# Shaping an antibody against a Vagococcus carniphilus regulator

The target is a post-transcriptional regulator from Vagococcus carniphilus, possibly a single domain of it.

Target sequence: MTKISRTKRWLLKSVVKDWLNNLASNGYQGVTENDVWEYLCEYRWKKSSPETIALIKEDIEKMTPNEFFDYQQMKAMMTNDCQNIDDLM

The binder is an antibody Fv, with heavy (HC) and light (LC) chains each numbered sequentially.

Starting design: VH: EVQLVESGGNLVQPGGSLRLSCEVSGFTFNSPAMSWVRQAPGQGLEWLSIIILGKFKVYAESVKDRFTISRPDSKNTLYLQMNSLRAEDTGTYFCARAGRGDTYRFGVWGQGTTVTVSS VL: DIQMTQSPSSLSASVGDRVTITCQASQDISNKLNWYQQKPGKAPKLLIYGASNLHTGVSSKFSGSGSGTHFTLTISSLQPEDIATYYCQQSRTYPISFGGGTKVEIK

Backbone model:
């Protein structure tokens, strides 16, 4: 899990909000800023994050709704596997 | 077995509102994704919306500003709030359960509820 | 957005005939295609998922094939209970989209 400083999150807040606004205009809803940061830190940047604010901004701007929602599908599968497996653990 | 039963279909005037319900019964794994699909009389299937994990929502362009999908935490009920209804919204509305981890595959369907938008 | 085009829009065949329905995607969807059967006045029923996999409880008279942009559904021996409209549906991305349907009738 990659950690991003509070200062960097603050500086990038408008980039994330712009991404969320574009998402909403394309029919995707229910996504919060925290959901985006969870996706970025726990999945997209699991190994490493871009080195600079400029590179981080570029990566967020490249992020597609399908990539984000594929992660949510993966989470949904893991949730059901824990409940459905009948002790497959 | 899982059963889906839609209700709330009615005759409404253009510009009006209607709320559809889909009751989920039988054994369920707290199904992570539910969807609405409609069919105009004599026409094909049109996907409208999906809700994933009770939270993440996707809408077809034709309805994104007028319809709201929801699934309150405490209920086995899926809702579709339909506002600013138009004649072209007339049809049969199905709820469907998407697969676990495959939110694109609709393996369980209700029998539908009919909405007529007419002056 | 991915558009799905089915052909033919309708067909008539004799009992026992092998029936083939086709579906074209406007862009590559790999094997991400599902087939549904809808009998008059009924809800759709999933037949095939992932282009070629039979859904649980579906007769092996139905088979699916294809990849990329071209897909087929085959009914090996048409019977009266197979009178229905058949829909393809891409399972690659949102928004989800269905083909226009193929109405199958007996001569």
């Amino acid at each position: 899990m990659t950690k991003i400083s509070r200062t960097k999150r603050w500086l990038l807040k408008s980039v994330v909000k712009d991404w969320l606004n574009n998402l909403a205009s394309n029919g995707y809803q229910g996504v919060t800023e925290n959901d985006v940061w969870e996706y970025l830190c726990e999945y997209r940047w699991k190994k490493s994050s871009p080195e600079t604010i400029a590179l981080i901004k570029e990566d967020i701007e490249k992020m597609t709704p399908n990539e984000f929602f594929d992660y949510q599908q993966m989470k949904a599968m893991m949730t059901n596997d824990c409940q459905n497996i009948d002790d497959l653990m | 077995e899982v059963q889906l039963v839609e209700s709330g279909g009615n005759l409404v005037q253009p510009g009006g509102s209607l709320r559809l319900s889909c009751e989920v019964s039988g054994f369920t794994f707290n199904s992570p994704a539910m969807s609405w699909v409609r069919q105009a009389p004599g026409q094909g299937l049109e996907w409208l919306s999906i809700i994933i994990l009770g939270k993440f929502k996707v809408y077809a362009e034709s309805v994104k500003d007028r319809f709201t999908i929801s699934r309150p935490d405490s209920k086995n009920t899926l809702y579709l709030q339909m506002n600013s209804l138009r004649a072209e919204d007339t049809g049969t509305y199905f709820c469907a359960r998407a697969g676990r981890g495959d939110t694109y595959r609709f393996g369980v369907w209700g029998q539908g509820t009919t909405v007529t938008v007419s002056s | 957005d991915i558009q799905m085009t089915q052909s033919p829009s309708s067909l008539s065949a004799s009992v026992g005939d092998r029936v083939t329905i086709t579906c074209q995607a406007s862009q590559d969807i790999s094997n991400k295609l599902n087939w549904y059967q809808q009998k008059p006045g009924k809800a759709p029923k999933l037949l095939i998922y992932g282009a070629s996999n039979l859904h649980t409880g579906v007769s092996s008279k139905f088979s699916g094939s294809g990849s990329g942009t071209h897909f087929t559904l085959t009914i090996s021996s048409l019977q009266p209970e197979d009178i229905a409209t058949y829909y393809c549906q891409q399972s690659r991305t949102y928004p989800i989209s269905f083909g226009g349907g193929t109405k199958v009738e007996i001569k």

Binder residues carry HC or LC, and unprefixed residues belong to the target. The site spans a loop from Gly27 to Val31, helical residues including Asp35, Phe69 and Gln73, and the acidic C-terminal stretch. Initially, HC Phe56 lies between that loop and the helices, while HC Lys57 and HC Tyr59 pair with the loop's backbone.

All structures and binding effects here are computed, not measured in a laboratory. Each round modifies the best design so far, the incumbent, and is compared with it.

## Round 1: HC R100S

Problem: What happens when HC R100S shortens a CDR-H3 side chain and removes its charge?

Solution: The design ranks about the same, so the incumbent stays. HC Arg100 only grazes Asn80, Asp81 and Asn84, whereas serine rests against Asn84 and Asp87 and hydrogen-bonds to Asp87 through its backbone. In this pose, the charge seems to contribute little.

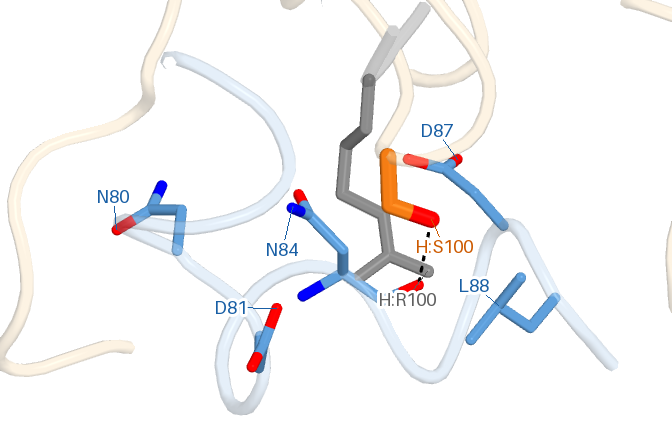
HC R100S near Asp81, Asn84 and Asp87, with the old side chain gray, the new one orange and target residues blue. These views use one predicted model apiece and draw its polar contacts as dashes; the text follows the consensus of the predictions, so the two can differ.

## Round 2: HC P32L and G101L

Problem: What do two leucines do, HC P32L in CDR-H1 and HC G101L in CDR-H3?

Solution: The modelled interaction is essentially unchanged, and neither is kept. HC Pro32 skims Ala76, and HC Gly101 skims Gln73 and Met77. Neither leucine finds a lasting partner, so their greasy surface apparently goes unused.

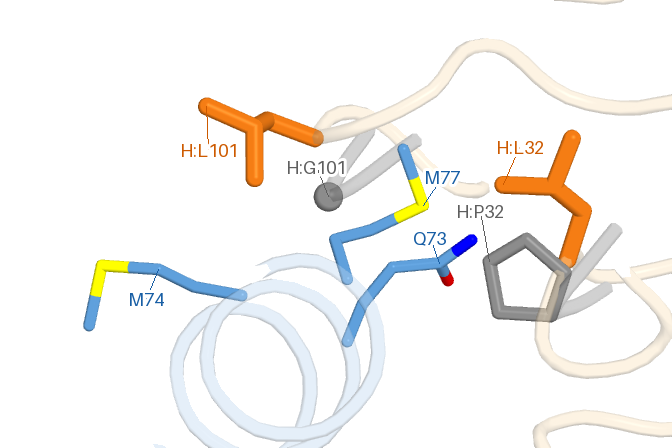
HC P32L and G101L with Gln73, Met74 and Met77, the old binder overlaid on the new pose.

## Round 3: HC K55Y and G101L

Problem: How does HC G101L fare alongside HC K55Y in CDR-H2?

Solution: The pair ranks far worse and is dropped. HC Lys55 forms a salt bridge with Asp35, which tyrosine cannot replace. HC Leu101 now lies against Met77 and Leu88 and pairs with the Leu88 backbone. Since G101L was tolerated earlier, the lost bridge is the likelier cause, though K55Y is never tested alone.

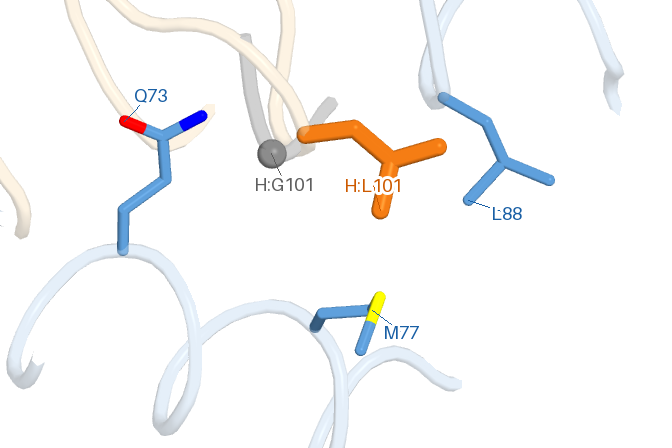
HC G101L with Gln73, Met77 and Leu88.

## Round 4: HC F29Y

Problem: Does it matter if HC F29Y adds a hydroxyl in CDR-H1?

Solution: The ranking hardly moves, and phenylalanine stays. It only brushes Asn80 and Gln83, and tyrosine makes no persistent contact, leaving the hydroxyl without a target partner.

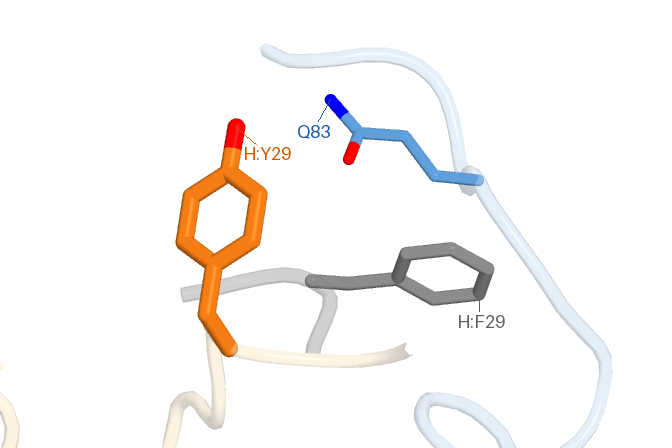
HC F29Y with Gln83, the old binder overlaid on the new pose.

## Round 5: HC V58Y

Problem: What follows when HC V58Y puts an aromatic ring in CDR-H2?

Solution: The replacement is computed to be unfavorable and is discarded. HC Val58 touches Tyr28 and Phe69, while tyrosine touches Gly27 and Tyr28. A compact, branched side chain may fit beside these target rings more easily.

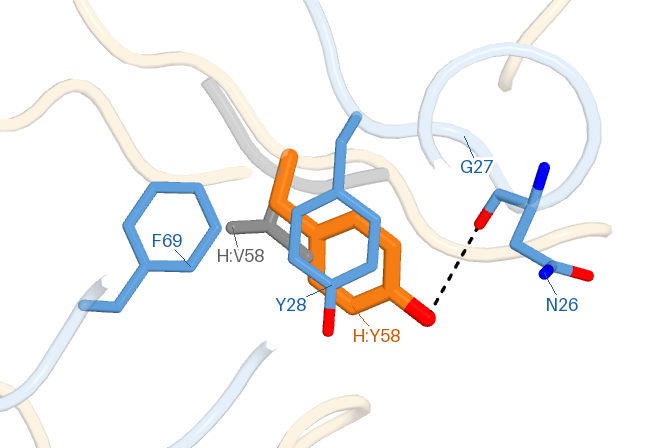
HC V58Y with Gly27, Tyr28 and Phe69.

## Round 6: HC T103A

Problem: How does trimming a CDR-H3 threonine with HC T103A affect the design?

Solution: It scores above the incumbent and takes its place. HC Thr103 packs against Gln73 and hydrogen-bonds to it through both side chain and backbone. Alanine keeps only the packing. The contacts do not explain the gain, though a smaller residue might let the loop settle differently.

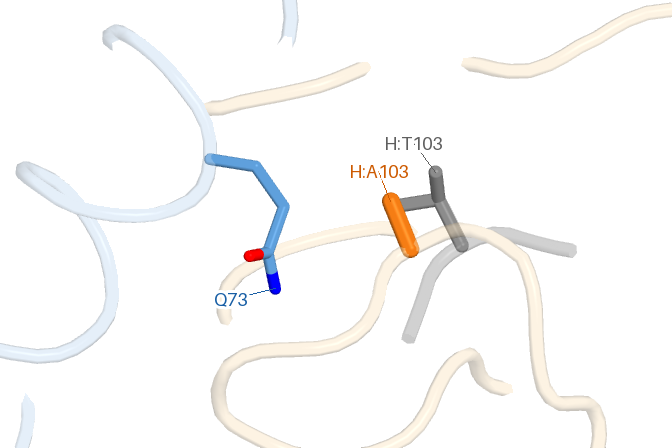
HC T103A with Gln73.

## Round 7: HC F56Y

Problem: What does a hydroxyl on the CDR-H2 ring do in HC F56Y?

Solution: It is predicted to weaken binding, so phenylalanine remains. Both rings contact Gly30, Val31, Asp35, Phe68, Phe69 and Gln72. Tyrosine adds a hydrogen bond to Asp35, while HC Val58 loses Phe69. The new bond may not repay the cost of taking a hydroxyl out of water.

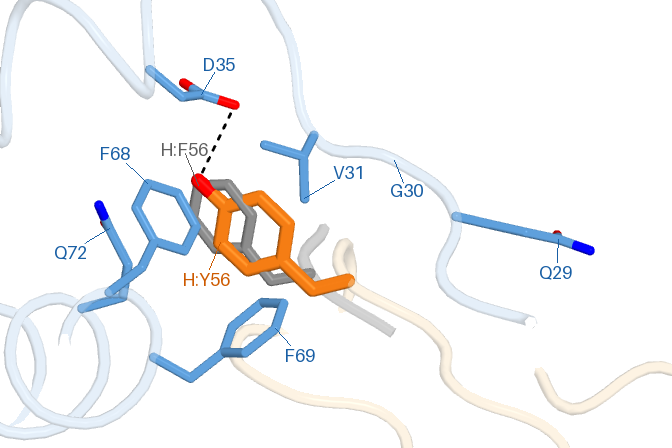
HC F56Y with Val31, Asp35, Phe69 and Gln72.

## Round 8: HC F56L

Problem: What if HC F56L makes that position aliphatic?

Solution: The modelled interaction gets weaker, and leucine is rejected. It retains Val31, Phe69 and Gln72 but loses Gly30, Asp35 and Phe68. Although HC Arg97 gains a salt bridge to Asp87, this pocket seems to need the breadth of a ring.

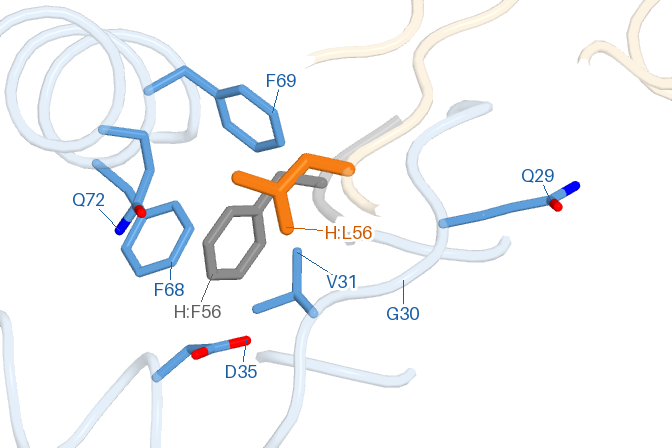
HC F56L with Gly30, Val31, Phe68 and Phe69.

## Round 9: HC R100V

Problem: How does the incumbent respond to HC R100V in CDR-H3?

Solution: The variant scores below it and is set aside. HC Arg100 now lies against Met77 and Asp87 and forms a salt bridge with Asp87. Valine keeps only Met77. Arginine probably matters more than in round 1 because its charge now has a partner.

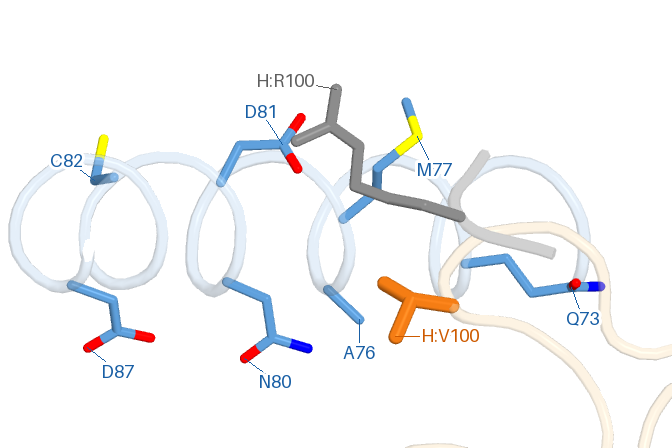
HC R100V with Met77, Asp81 and Asp87.

## Round 10: HC F56S

Problem: What happens with a small polar residue in CDR-H2, through HC F56S?

Solution: The design ranks far worse, and the incumbent stands. Serine touches Phe69 and hydrogen-bonds to Gln72, but gives up the ring's remaining packing, including Val31 and Phe68. The pocket is presumably left largely empty.

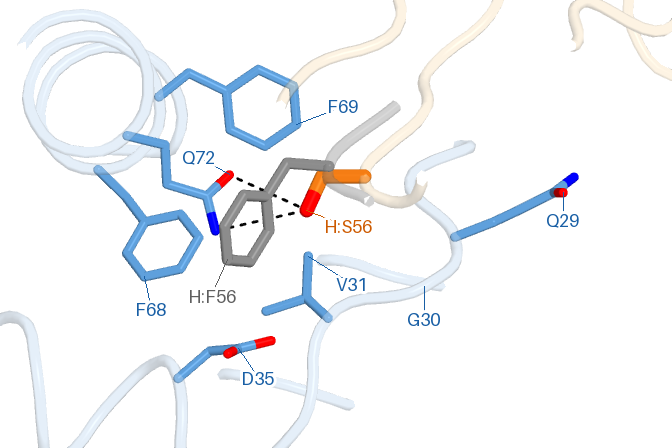
HC F56S with Val31, Phe68, Phe69 and Gln72.

## Round 11: HC G107R

Problem: What comes of adding positive charge to CDR-H3 with HC G107R?

Solution: The variant scores level with the incumbent and is not kept. Neither glycine nor arginine holds a target contact. Even near an acidic stretch, a charge seems to need a direct partner.

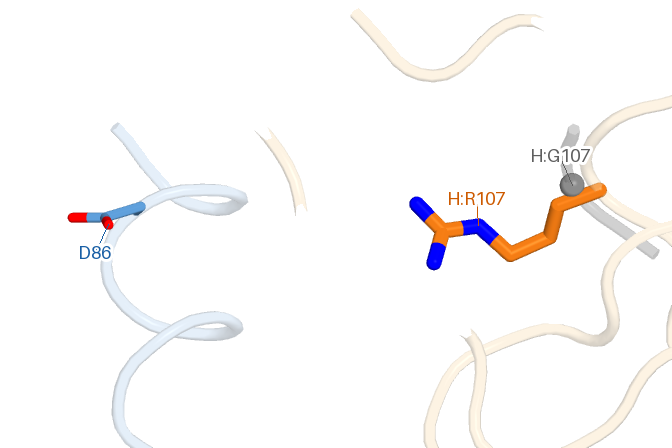
HC G107R with Asp86.

## Round 12: HC Y104I

Problem: What is the effect of exchanging a CDR-H3 tyrosine through HC Y104I?

Solution: The exchange is computed to be unfavorable, so tyrosine stays. HC Tyr104 hydrogen-bonds to Asn66 and Asp70, whereas isoleucine merely grazes Gln73. Losing those polar bonds probably outweighs the new contacts that LC Tyr94 makes with Phe69 and Gln73.

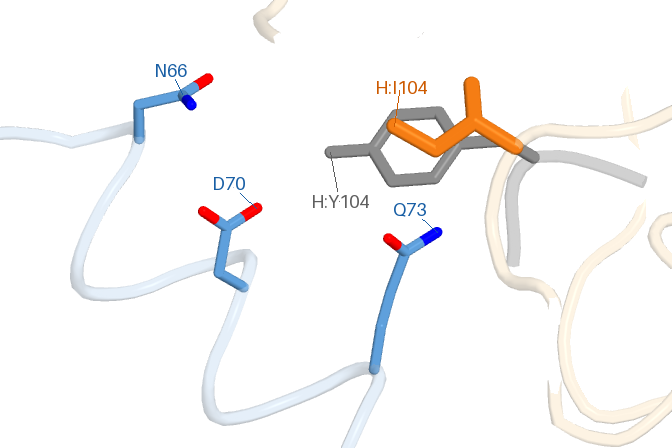
HC Y104I with Asn66, Asp70 and Gln73.

## Round 13: LC H55V

Problem: How does LC H55V in CDR-L2 fare?

Solution: Predicted binding is about the same, and histidine remains. Neither side chain engages the target steadily. Contacts appear elsewhere, including a salt bridge from HC Arg97 to Asp87, without lifting the ranking.

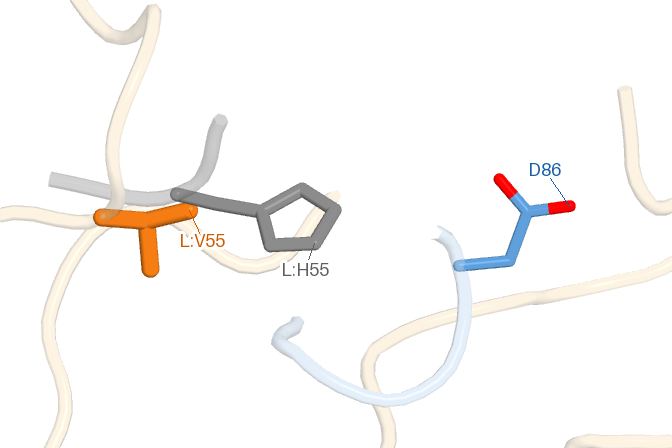
LC H55V with Asp86.

## Round 14: LC P95K

Problem: What happens when LC P95K exchanges a rigid CDR-L3 proline for lysine?

Solution: The modelled interaction gets stronger, and this becomes the incumbent. Proline has no stable target contact, but lysine lies along Tyr28 and hydrogen-bonds to the Asn26 backbone. The pose shifts, with LC Tyr94 trading Tyr28 for Asn66 and Phe69. Both lysine's reach and this rearrangement may contribute.

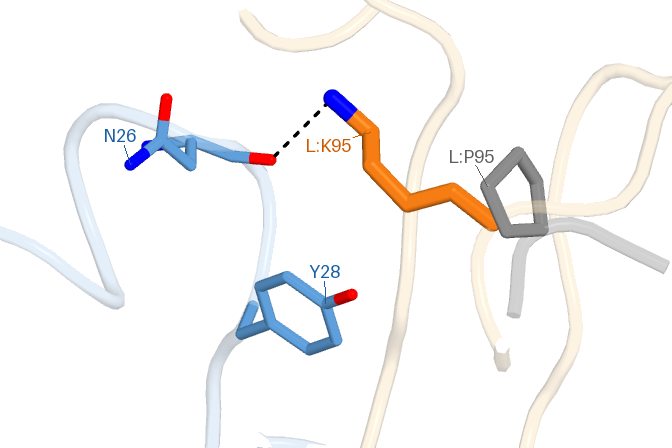
LC P95K with Asn26 and Tyr28.

## Round 15: HC V58I and G101Y

Problem: What results from enlarging two positions, HC V58I in CDR-H2 and HC G101Y in CDR-H3?

Solution: Together they are predicted to strengthen binding, and both are carried forward. Isoleucine keeps valine's contact with Tyr28. HC Gly101 offers only a backbone hydrogen bond to Gln73, whereas tyrosine covers Ala76, Met77 and Gln83 and bonds to the Asp81 backbone. That added surface is a plausible cause, but neither replacement is tested alone.

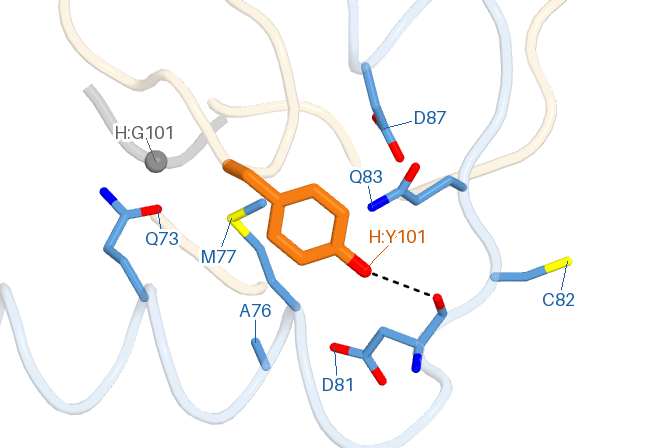
HC G101Y with Ala76, Met77, Asp81 and Gln83.

## Round 16: HC F56H

Problem: How does a smaller, polar ring behave in CDR-H2 with HC F56H?

Solution: It scores far below the incumbent and is dropped. Histidine preserves most of phenylalanine's packing and adds hydrogen bonds to Gln72 and the Gly30 backbone. Burying its polar ring beside Val31, Phe68 and Phe69 probably costs more than these bonds return.

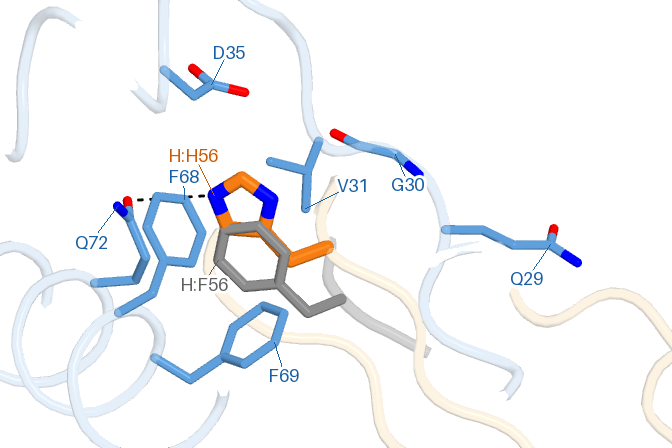
HC F56H with Gly30, Val31, Phe68 and Gln72.

## Round 17: HC Y101F and D102E

Problem: What do the neighboring CDR-H3 replacements HC Y101F and HC D102E do?

Solution: The pair ranks about the same and is not adopted. Phenylalanine keeps Ala76 and Met77, trades Gln83 for Asn80 and loses the Asp81 hydrogen bond. HC Asp102 only brushes Gln73, and glutamate has no regular contact. This suggests that the ring at HC 101 matters more than its hydroxyl.

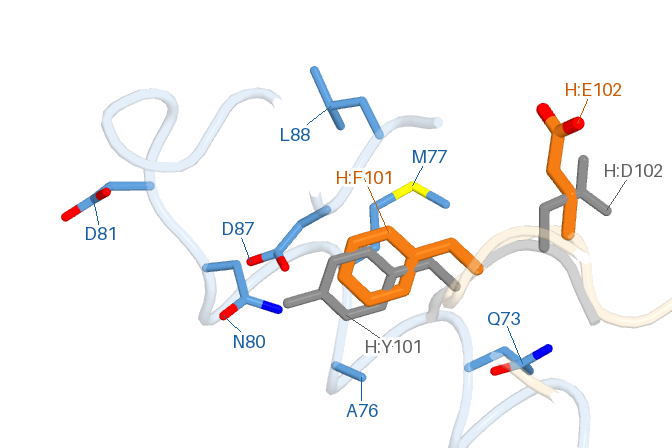
HC Y101F and D102E with Gln73, Ala76, Met77 and Asp81.

## Round 18: HC F56Y

Problem: How does HC F56Y fare in the present incumbent?

Solution: This time the effect is computed to be neutral, and phenylalanine stays. Tyrosine preserves the packing and hydrogen-bonds to both Asp35 and Gln72. The Gln72 bond, absent in round 7, may help offset the hydroxyl's burial in the shifted pose.

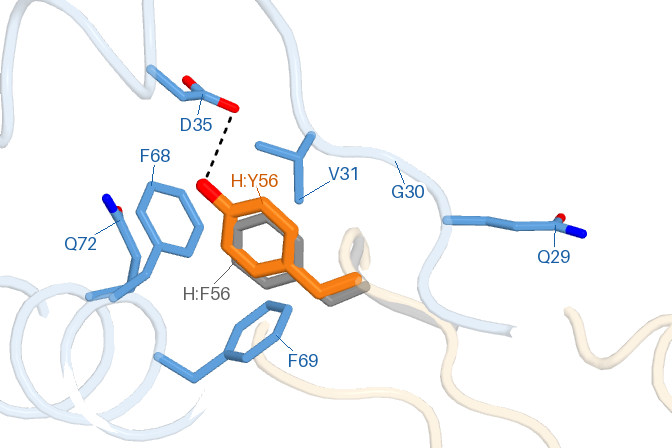
HC F56Y with Val31, Asp35, Phe69 and Gln72.

## What the target wants from a binder

The overall best comes from round 15 and ranks far better than the start. It carries HC V58I, G101Y and T103A, with LC P95K.

Final design: VH: EVQLVESGGNLVQPGGSLRLSCEVSGFTFNSPAMSWVRQAPGQGLEWLSIIILGKFKIYAESVKDRFTISRPDSKNTLYLQMNSLRAEDTGTYFCARAGRYDAYRFGVWGQGTTVTVSS VL: DIQMTQSPSSLSASVGDRVTITCQASQDISNKLNWYQQKPGKAPKLLIYGASNLHTGVSSKFSGSGSGTHFTLTISSLQPEDIATYYCQQSRTYKISFGGGTKVEIK

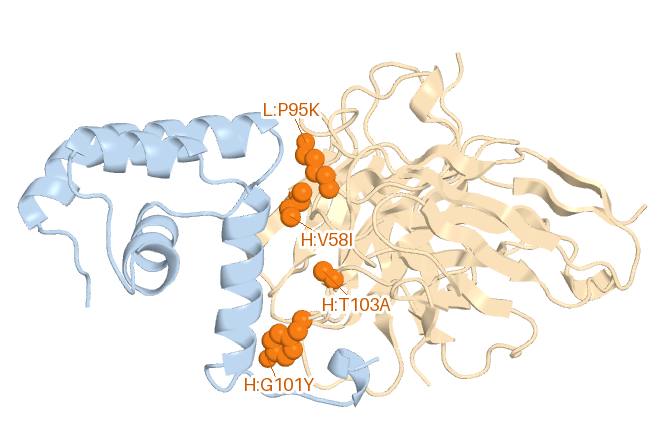
The whole final complex, with the target pale blue, the binder pale orange and side chains that differ from the start as orange spheres.

The predictions favor a large, nonpolar ring at HC 56, against Val31, Phe68 and Phe69. Phenylalanine fits best, and tyrosine at most matches it. Around it, they favor HC Lys55 bridging to Asp35 and a compact hydrophobic residue at HC 58 against Tyr28, while HC Lys57 and HC Tyr59 keep their backbone pairing with the target loop.

In CDR-H3, the favored design has a small residue at HC 103 and an aromatic at HC 101, over Ala76 and Met77. Positive charges meet the acidic tail, with HC Arg97 reaching Asp86 and HC Arg100 reaching Asp81. In CDR-L3, LC Lys95 spans Asn26 and Tyr28, while LC Arg92 and LC Tyr94 engage Asn66 and Asp70.

The predictions disfavor leucine, serine or histidine at HC 56, tyrosine at HC 58, isoleucine at HC 104 and the loss of an engaged salt bridge. Replacements that never reach the target change little, and extra hydrogen bonds do not appear to make up for a poor fit in the HC 56 pocket.